Researcher: The target is an MmcQ/YjbR family DNA-binding protein: MSYEQVISKIVREEGVEHSTMMSTPCIRYKGQFMSMMFDRENALIIKVSADRVNELIAQGRGLEFNFTKKRFKEWVLIPLDYEADYESYIYEALEYAKTKA

The starting binder is a nanobody, numbered sequentially rather than by an antibody scheme: AVQLQASGGGFVQPGGSLRLSCAASGFTFSTANMGWFRQAPGKEREFVSAISSNGGYTYYADSVKGRFTISRDNSKNTVYLQMNSLRAEDTATYYCARDVFPGSFLGDDDDEYEVWGQGTQVTVSS

Backbone model:
């Protein structure tokens, strides 16, 4: 599913809401950043554990996010080539955010 | 200049209580998420608690859940940490910090925070 199709569904989940991250539309779980489209790279950003980020990169599914002065080790880029799997990845981000509660 | 000033530390016996305060200046406090971290000698700085800009969301490290309560008063530009049932392992310098892009981060990673105050010492000993 496209990012837009997924977010139209997932914002109905308890605690998931539309928000912004540095003026870019995003979704959050109870204030925790979950996901957004990163238009500069035509890729999805999801927030998952640092170990899962490294795993996704090693599998060739993800790319390192390194576009800010501070490196966010829990952010990974998922290329648009894997758009068919965006729903699964965004729900991984939701489950990760739930572990912080 | 952006500043955070933590205070309220001291000596306390196990089982006792302390309330820490962190006064903020030089930025729009009501737009920022705030966190408390602590560092014991010879250890890395660790997450304690975080609170969203409007106070609607709070998060705690597992080691302090049920014992510590974070709160904020945006009219006073102050974030608080009420610490109850204190233990020897809570001994540390406690720091407050502002999230790196105000209102954007509410996590437990110190990379998500900046503008670290001087800290206030909490010592729990019999």
């Amino acid at each position: 599913m496209s990012y837009e199709q997924v977010i139209s569904k997932i914002v109905r989940e308890e605690g998931v809401e539309h928000s912004t991250m540095m003026s870019t539309p995003c979704i959050r779980y109870k204030g925790q950043f979950m996901s957004m489209m990163f238009d500069r790279e035509n890729a999805l950003i999801i927030k998952v554990s640092a170990d899962r980020v490294n795993e996704l990169i090693a599998q060739g599914r993800g790319l390192e996010f390194n576009f800010t002065k501070k490196r966010f080790k829990e952010w990974v880029l998922i290329p648009l080539d894997y758009e068919a799997d965006y729903e699964s990845y965004i729900y991984e981000a939701l489950e990760y955010a739930k572990t912080k509660a | 200049a952006v500043q955070l000033q933590a205070s309220g530390g001291g000596f306390v016996q196990p089982g006792g209580s302390l309330r820490l305060s962190c006064a903020a200046s030089g930025f729009t406090f009501s737009t920022a998420n705030m966190g408390w971290f602590r560092q014991a000698p010879g250890k890395e700085r660790e997450f304690v608690s975080a609170i969203s800009s409007n106070g609607g969301y709070t998060y705690y490290a597992d080691s302090v859940k049920g014992r510590f309560t974070i709160s904020r008063d945006n009219s006073k530009n102050t974030v608080y940490l009420q610490m109850n049932s204190l233990r020897a392992e809570d001994t540390a310098t406690y720091y407050c910090a502002r999230d790196v892009f105000p209102g954007s981060f509410l996590g437990d990673d110190d990379d998500e925070y900046e503008v670290w105050g001087q800290g206030t010492q909490v010592t729990v000993s019999s």

Where does it sit?

Modeller: On strands and loops bearing the target's hydrophobic M21, M22, F72 and W75 and several lysines, plus its helical K100. The binder's CDR3 makes most contacts, with CDR2 alongside. Structures and outcomes alike are computed, not measured.

Researcher: Is binding preserved in the F105V variant?

Modeller: No, it's predicted to drop. In CDR3, F105 rests against target M21, F72 and W75, while valine reaches only W75. New contacts elsewhere apparently don't compensate in this version of the loop. The start remains the working design.

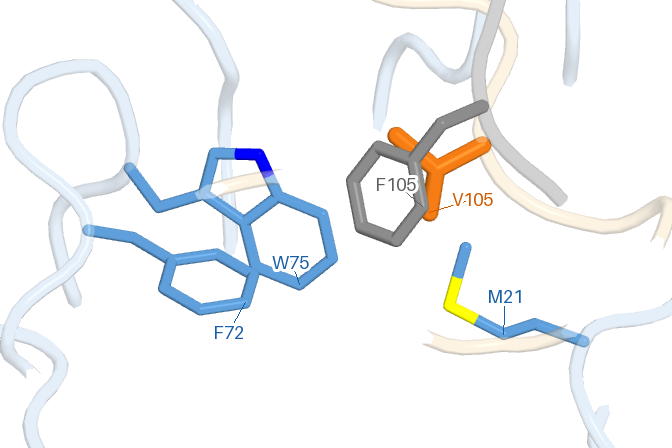
F105V beside target M21, F72 and W75, with the old side chain gray, the new orange and target residues blue. Here and below, any dashes link polar atoms that lie close in one sampled model; the description keeps to bonds found in a majority of the models.

Researcher: Would P102L, S104G and F105V together hurt binding?

Modeller: No, they're predicted to help. L102 and V105 gain backbone-to-backbone hydrogen bonds with target M22 and F33, respectively. G104 gives up packing against target M21 but keeps its backbone bond to R28. Removing proline and adding glycine may let CDR3 settle differently, though no substitution earns individual credit. All three enter the working design.

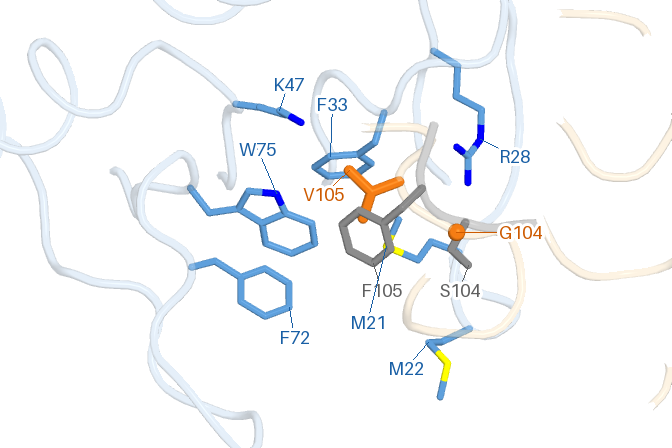
F105V and S104G near target M21, M22, R28 and F33.

Researcher: Does V105I with L106V weaken or strengthen binding?

Modeller: It weakens predicted binding sharply. V105 bonds to target F33 and L106 lies against target G31, but the variant has no reliable placement. This stretch may be sensitive to side-chain shape.

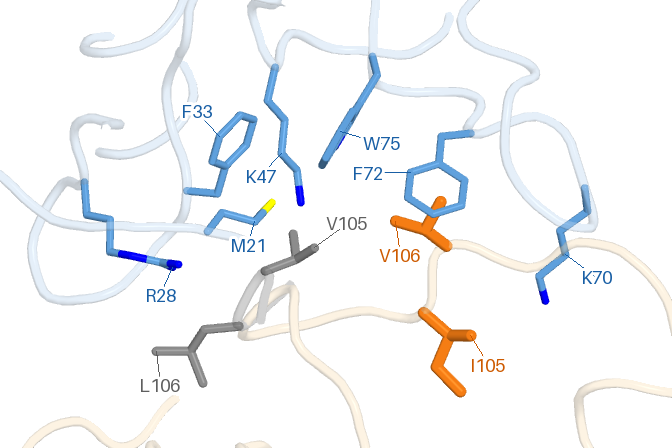
V105I and L106V overlaid on the earlier pose, near target F33, K47 and W75.

Researcher: Should I expect D110E with E112R to leave binding intact?

Modeller: Expect a large change for the worse, with no dependable pose. In CDR3, D110's backbone bonds to target K70, and E112 forms a salt bridge with target K47. Arginine could repel that lysine.

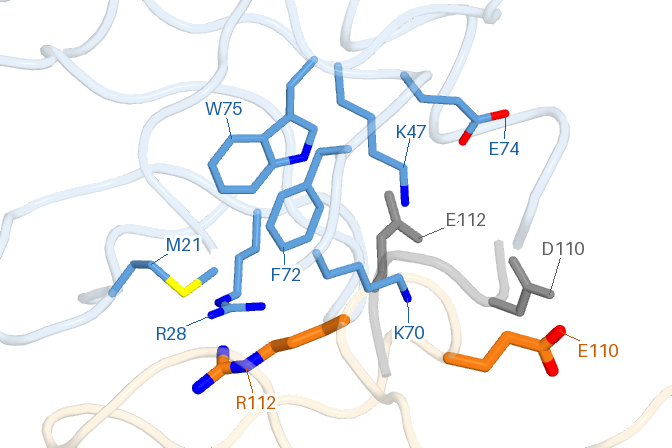
E112R and D110E near target K47, K70 and E74.

Researcher: Which direction does affinity move with D110Y and D111Y?

Modeller: Steeply downward in the prediction, leaving the pose uncertain. D111 touches target K70 and holds K73 through a salt bridge and hydrogen bond. The tyrosines remove charge and add bulk, and either could matter.

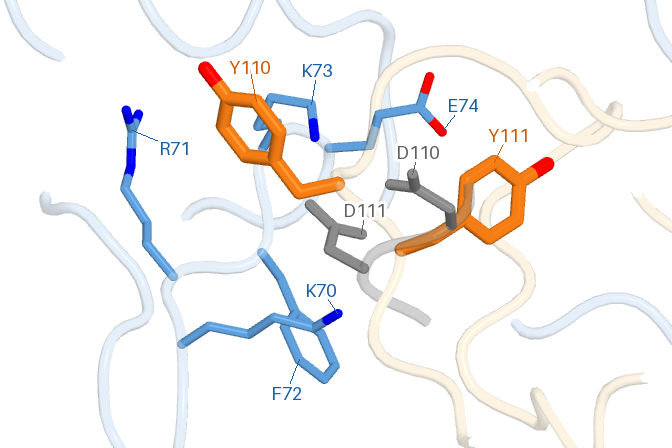
D110Y and D111Y overlaid on the earlier pose, near target K70 and K73.

Researcher: Is binding preserved with D110E alone?

Modeller: Preserved and improved, as modelled, so it joins the working design. The contacts don't explain why: E110 has no lasting partner, and hydrogen bonds to target K70 and K73 disappear. This does implicate E112R in the earlier paired loss.

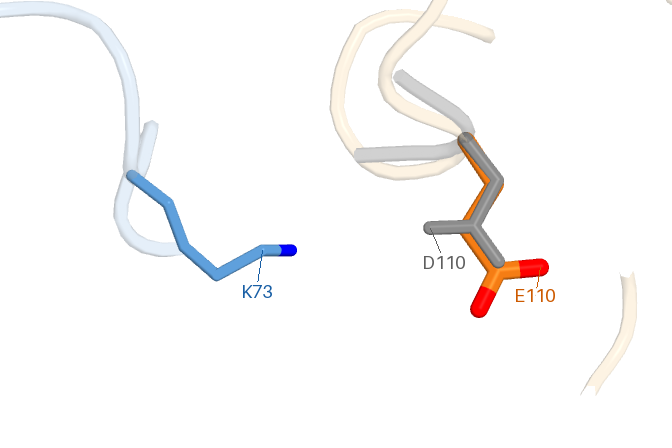
D110E near target K73.

Researcher: Would Y59L hurt how the binder sticks?

Modeller: Yes, it's predicted to hurt. This CDR2 tyrosine hydrogen-bonds to the target's Q32 and K30 backbone, and packs against its Q32, K100 and A101. Leucine keeps only the Q32 packing, suggesting that ring and hydroxyl are both useful.

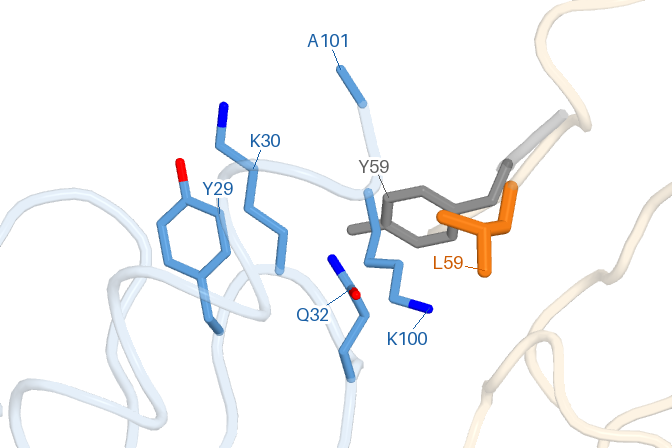
Y59L near target K30, Q32, K100 and A101.

Researcher: Do V100R and L102W weaken or strengthen binding?

Modeller: They greatly weaken it in the model, and no trustworthy pose emerges. The binder's V100 touches target F72, and L102 bonds to target M22's backbone. Larger residues may crowd this hydrophobic patch.

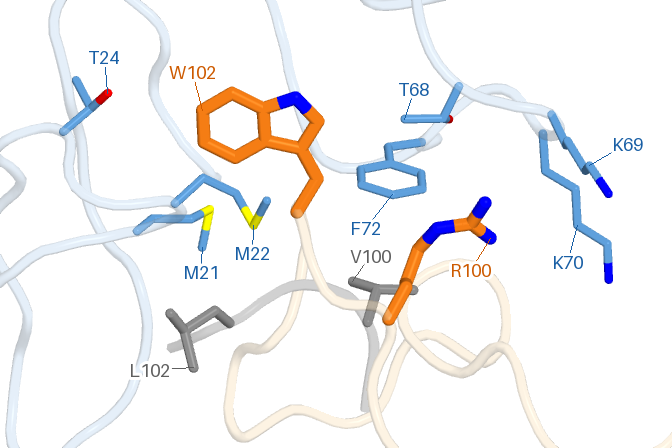
V100R and L102W overlaid on the earlier pose, near target M22 and F72.

Researcher: Should L102P with L106I leave binding intact, or change it?

Modeller: The prediction is much worse, with placement unresolved. Proline restricts the backbone and lacks an amide hydrogen, which could disrupt the bond to target M22. Isoleucine might also disturb packing at target G31.

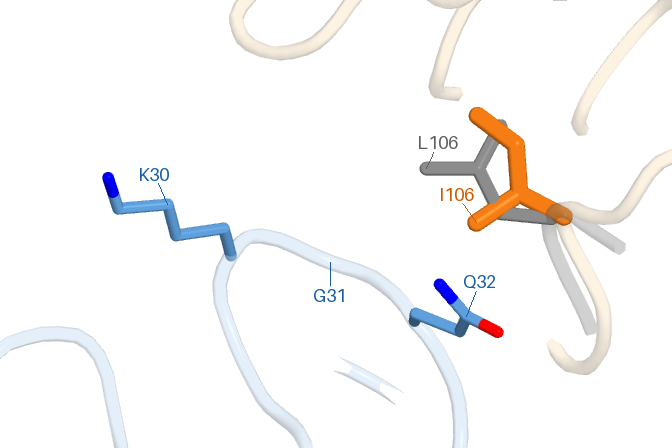
L106I near target K30, G31 and Q32.

Researcher: Where does affinity move with Y57R and G104S?

Modeller: Far downward, by prediction, without a convincing pose. CDR2's Y57 lies over target K30 and G31, where arginine would meet a like charge. G104 bonds to target R28, and serine may restrict its backbone.

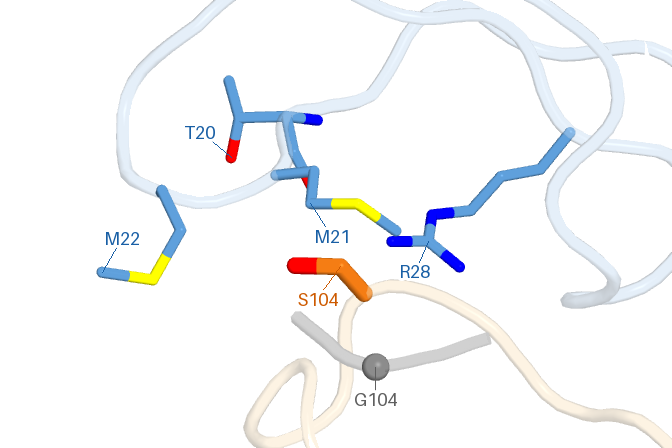
G104S overlaid on the earlier pose, near target M21 and R28.

Researcher: Is binding preserved with G104S and D108E?

Modeller: No, predicted binding falls greatly. S104 regains target M21 and E108 keeps the salt bridge to target K100, but hydrogen bonds to target M22, Q32 and A101 vanish. Either substitution might shift the binder's seating.

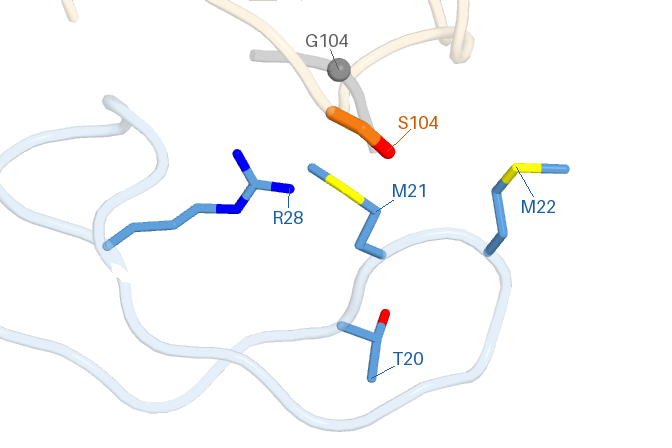
G104S near target M21, M22 and R28.

Researcher: Would Y57N, Y59R and E112D hurt?

Modeller: Yes, they're predicted to hurt badly, and the new contacts are uncertain. Both rings covering target K30 through Q32 are removed, and the acid reaching target K47 is shortened. This round can't separate those effects.

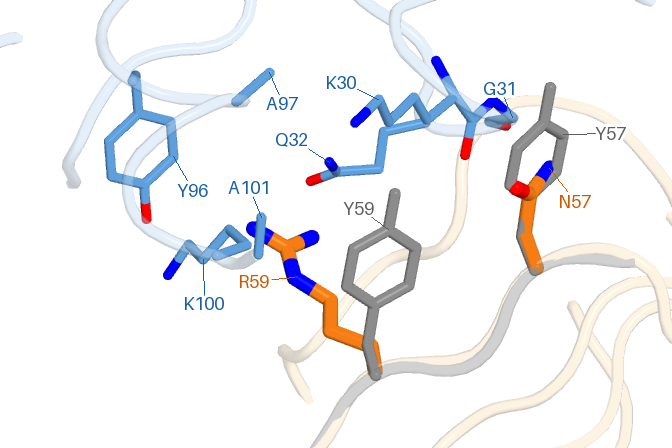
Y57N and Y59R overlaid on the earlier pose, near target K30, G31 and Q32.

Researcher: Does D108N weaken or strengthen binding?

Modeller: It severely weakens modelled binding, leaving no reliable pose. CDR3's D108 pairs with target K100, despite the target's acidic E74 nearby. Asparagine is similar in size but neutral, so the charge probably matters.

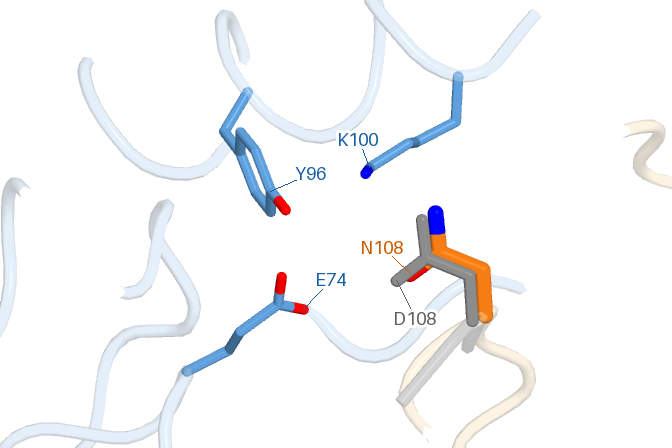
D108N overlaid on the earlier pose, near target E74 and K100.

Researcher: Should I expect L106I with E112D to leave binding intact?

Modeller: Expect it to be far worse, with the pose in doubt. Isoleucine's branching may fit poorly against target G31, or aspartate may fall short of target K47. Neither is tried alone.

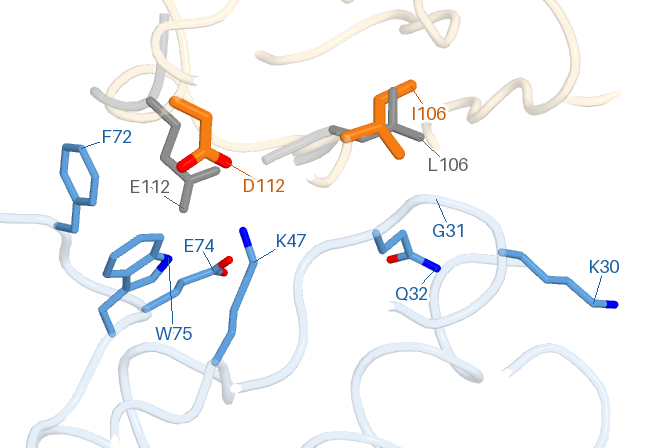
L106I and E112D overlaid on the earlier pose, near target G31 and K47.

Researcher: Which way does affinity move with D108T?

Modeller: Sharply downward, as computed, with no settled placement. Threonine can hydrogen-bond but cannot replace the salt bridge to target K100, again pointing to charge.

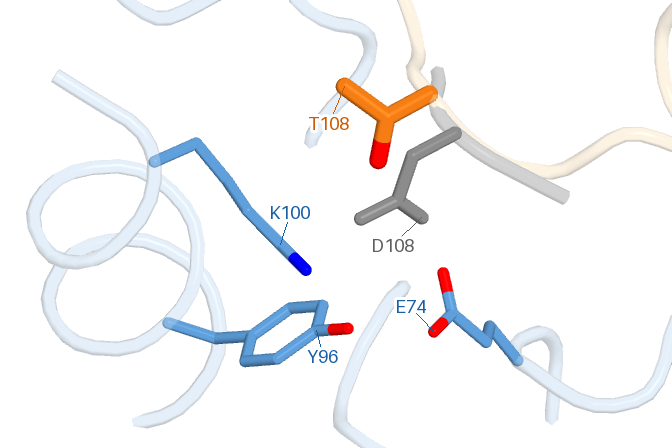
D108T overlaid on the earlier pose, near target E74 and K100.

Researcher: Is binding preserved with T31D and D109N?

Modeller: Preserved and improved, the prediction says, and both enter the working design. Position 31 in CDR1 makes no lasting contact before or after. N109 in CDR3 only grazes target K73, which loses its salt bridges to binder positions 109 and 111. The contacts leave this gain unexplained.

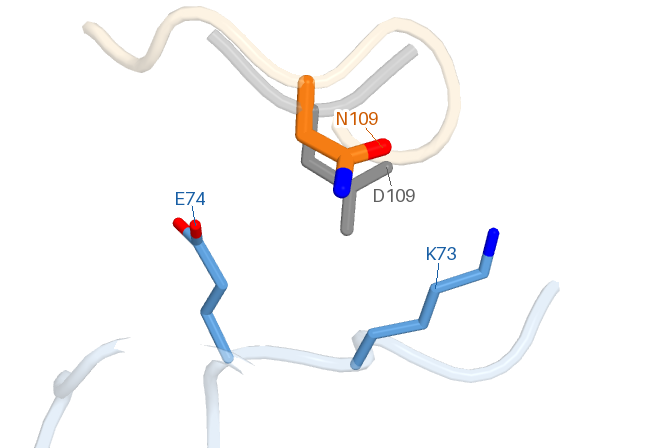
D109N near target K73 and E74.

Researcher: Would Y57D with D108Y hurt?

Modeller: Yes, a large loss is predicted, with no credible pose. The pair removes the ring against target K30 and G31 and the charge facing target K100. The latter may suffice, given the other neutral replacements there.

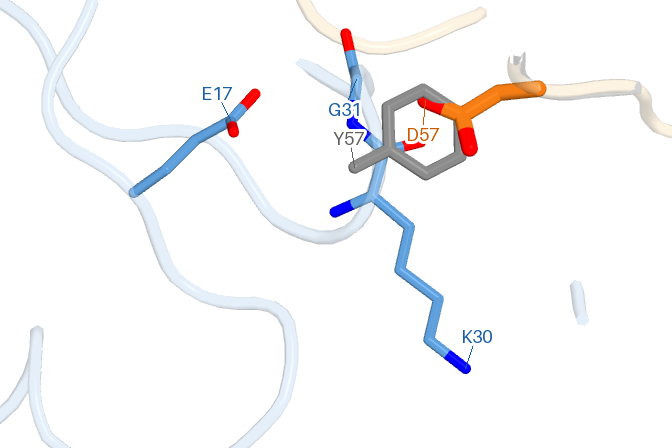
Y57D overlaid on the earlier pose, near target E17, K30 and G31.

Researcher: Does F101W weaken or strengthen binding?

Modeller: Neither; predicted binding is about steady. CDR3's F101 nestles among target M21, M22, T68 and F72. Tryptophan keeps these and adds target W75 without clear benefit, so phenylalanine stays.

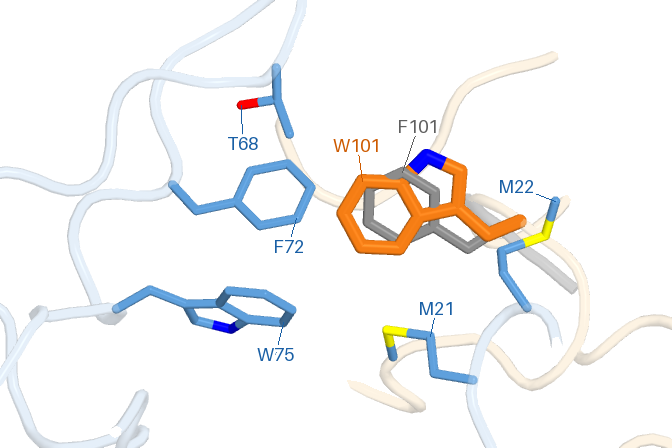
F101W near target M21, M22, T68, F72 and W75.

Researcher: Should Y57E with V100I leave binding intact, or change it?

Modeller: Change it, much for the worse in the model, with placement uncertain. Glutamate may poorly replace the ring over target K30 and G31, and isoleucine could crowd target F72.

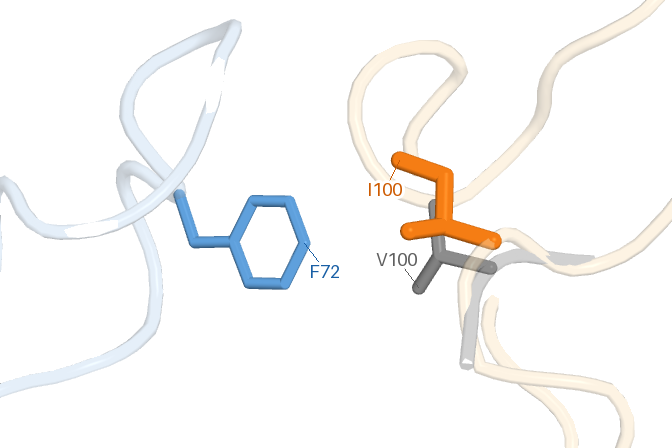
V100I overlaid on the earlier pose, near target F72.

Researcher: Which design comes out best overall?

Modeller: The one carrying T31D, P102L, S104G, F105V, D109N and D110E, predicted to be far better than the start, with a confidently modelled interface: AVQLQASGGGFVQPGGSLRLSCAASGFTFSDANMGWFRQAPGKEREFVSAISSNGGYTYYADSVKGRFTISRDNSKNTVYLQMNSLRAEDTATYYCARDVFLGGVLGDNEDEYEVWGQGTQVTVSS

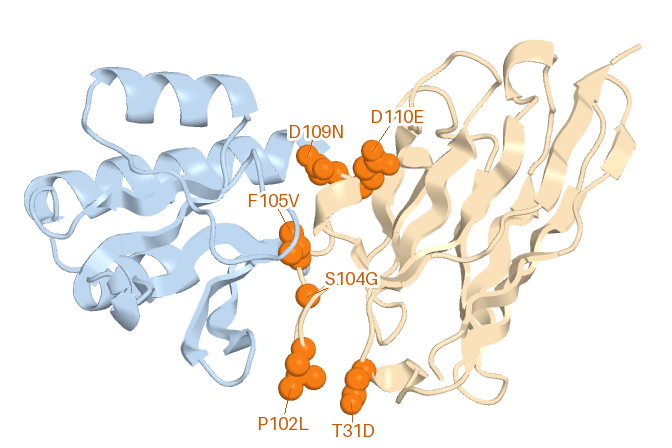
The final complex, with the target pale blue, the binder pale orange and side chains that differ from the start as orange spheres.

Researcher: What does this target want from a binder?

Modeller: The predictions favor a CDR3 whose backbone bonds to target M22, R28 and F33, here through L102, G103, G104 and V105. That valine succeeds alongside P102L and S104G, but not alone. The target's hydrophobic patch suits a compact V100 and an aromatic at binder position 101.

They also favor tyrosines at binder positions 57 and 59 and leucine at 106, covering target K30 through Q32, with D108 and E112 facing target K100 and K47. Framework K65 bonds to target A101 but is never varied. Salt bridges to target K73 appear dispensable.

Avoid neutralizing D108, swapping Y59 for leucine or reversing E112's charge. Be wary too of replacing the binder's Y57, V100, L102, G104 or L106, or putting tyrosines at 110 and 111, though that evidence comes only from combined substitutions.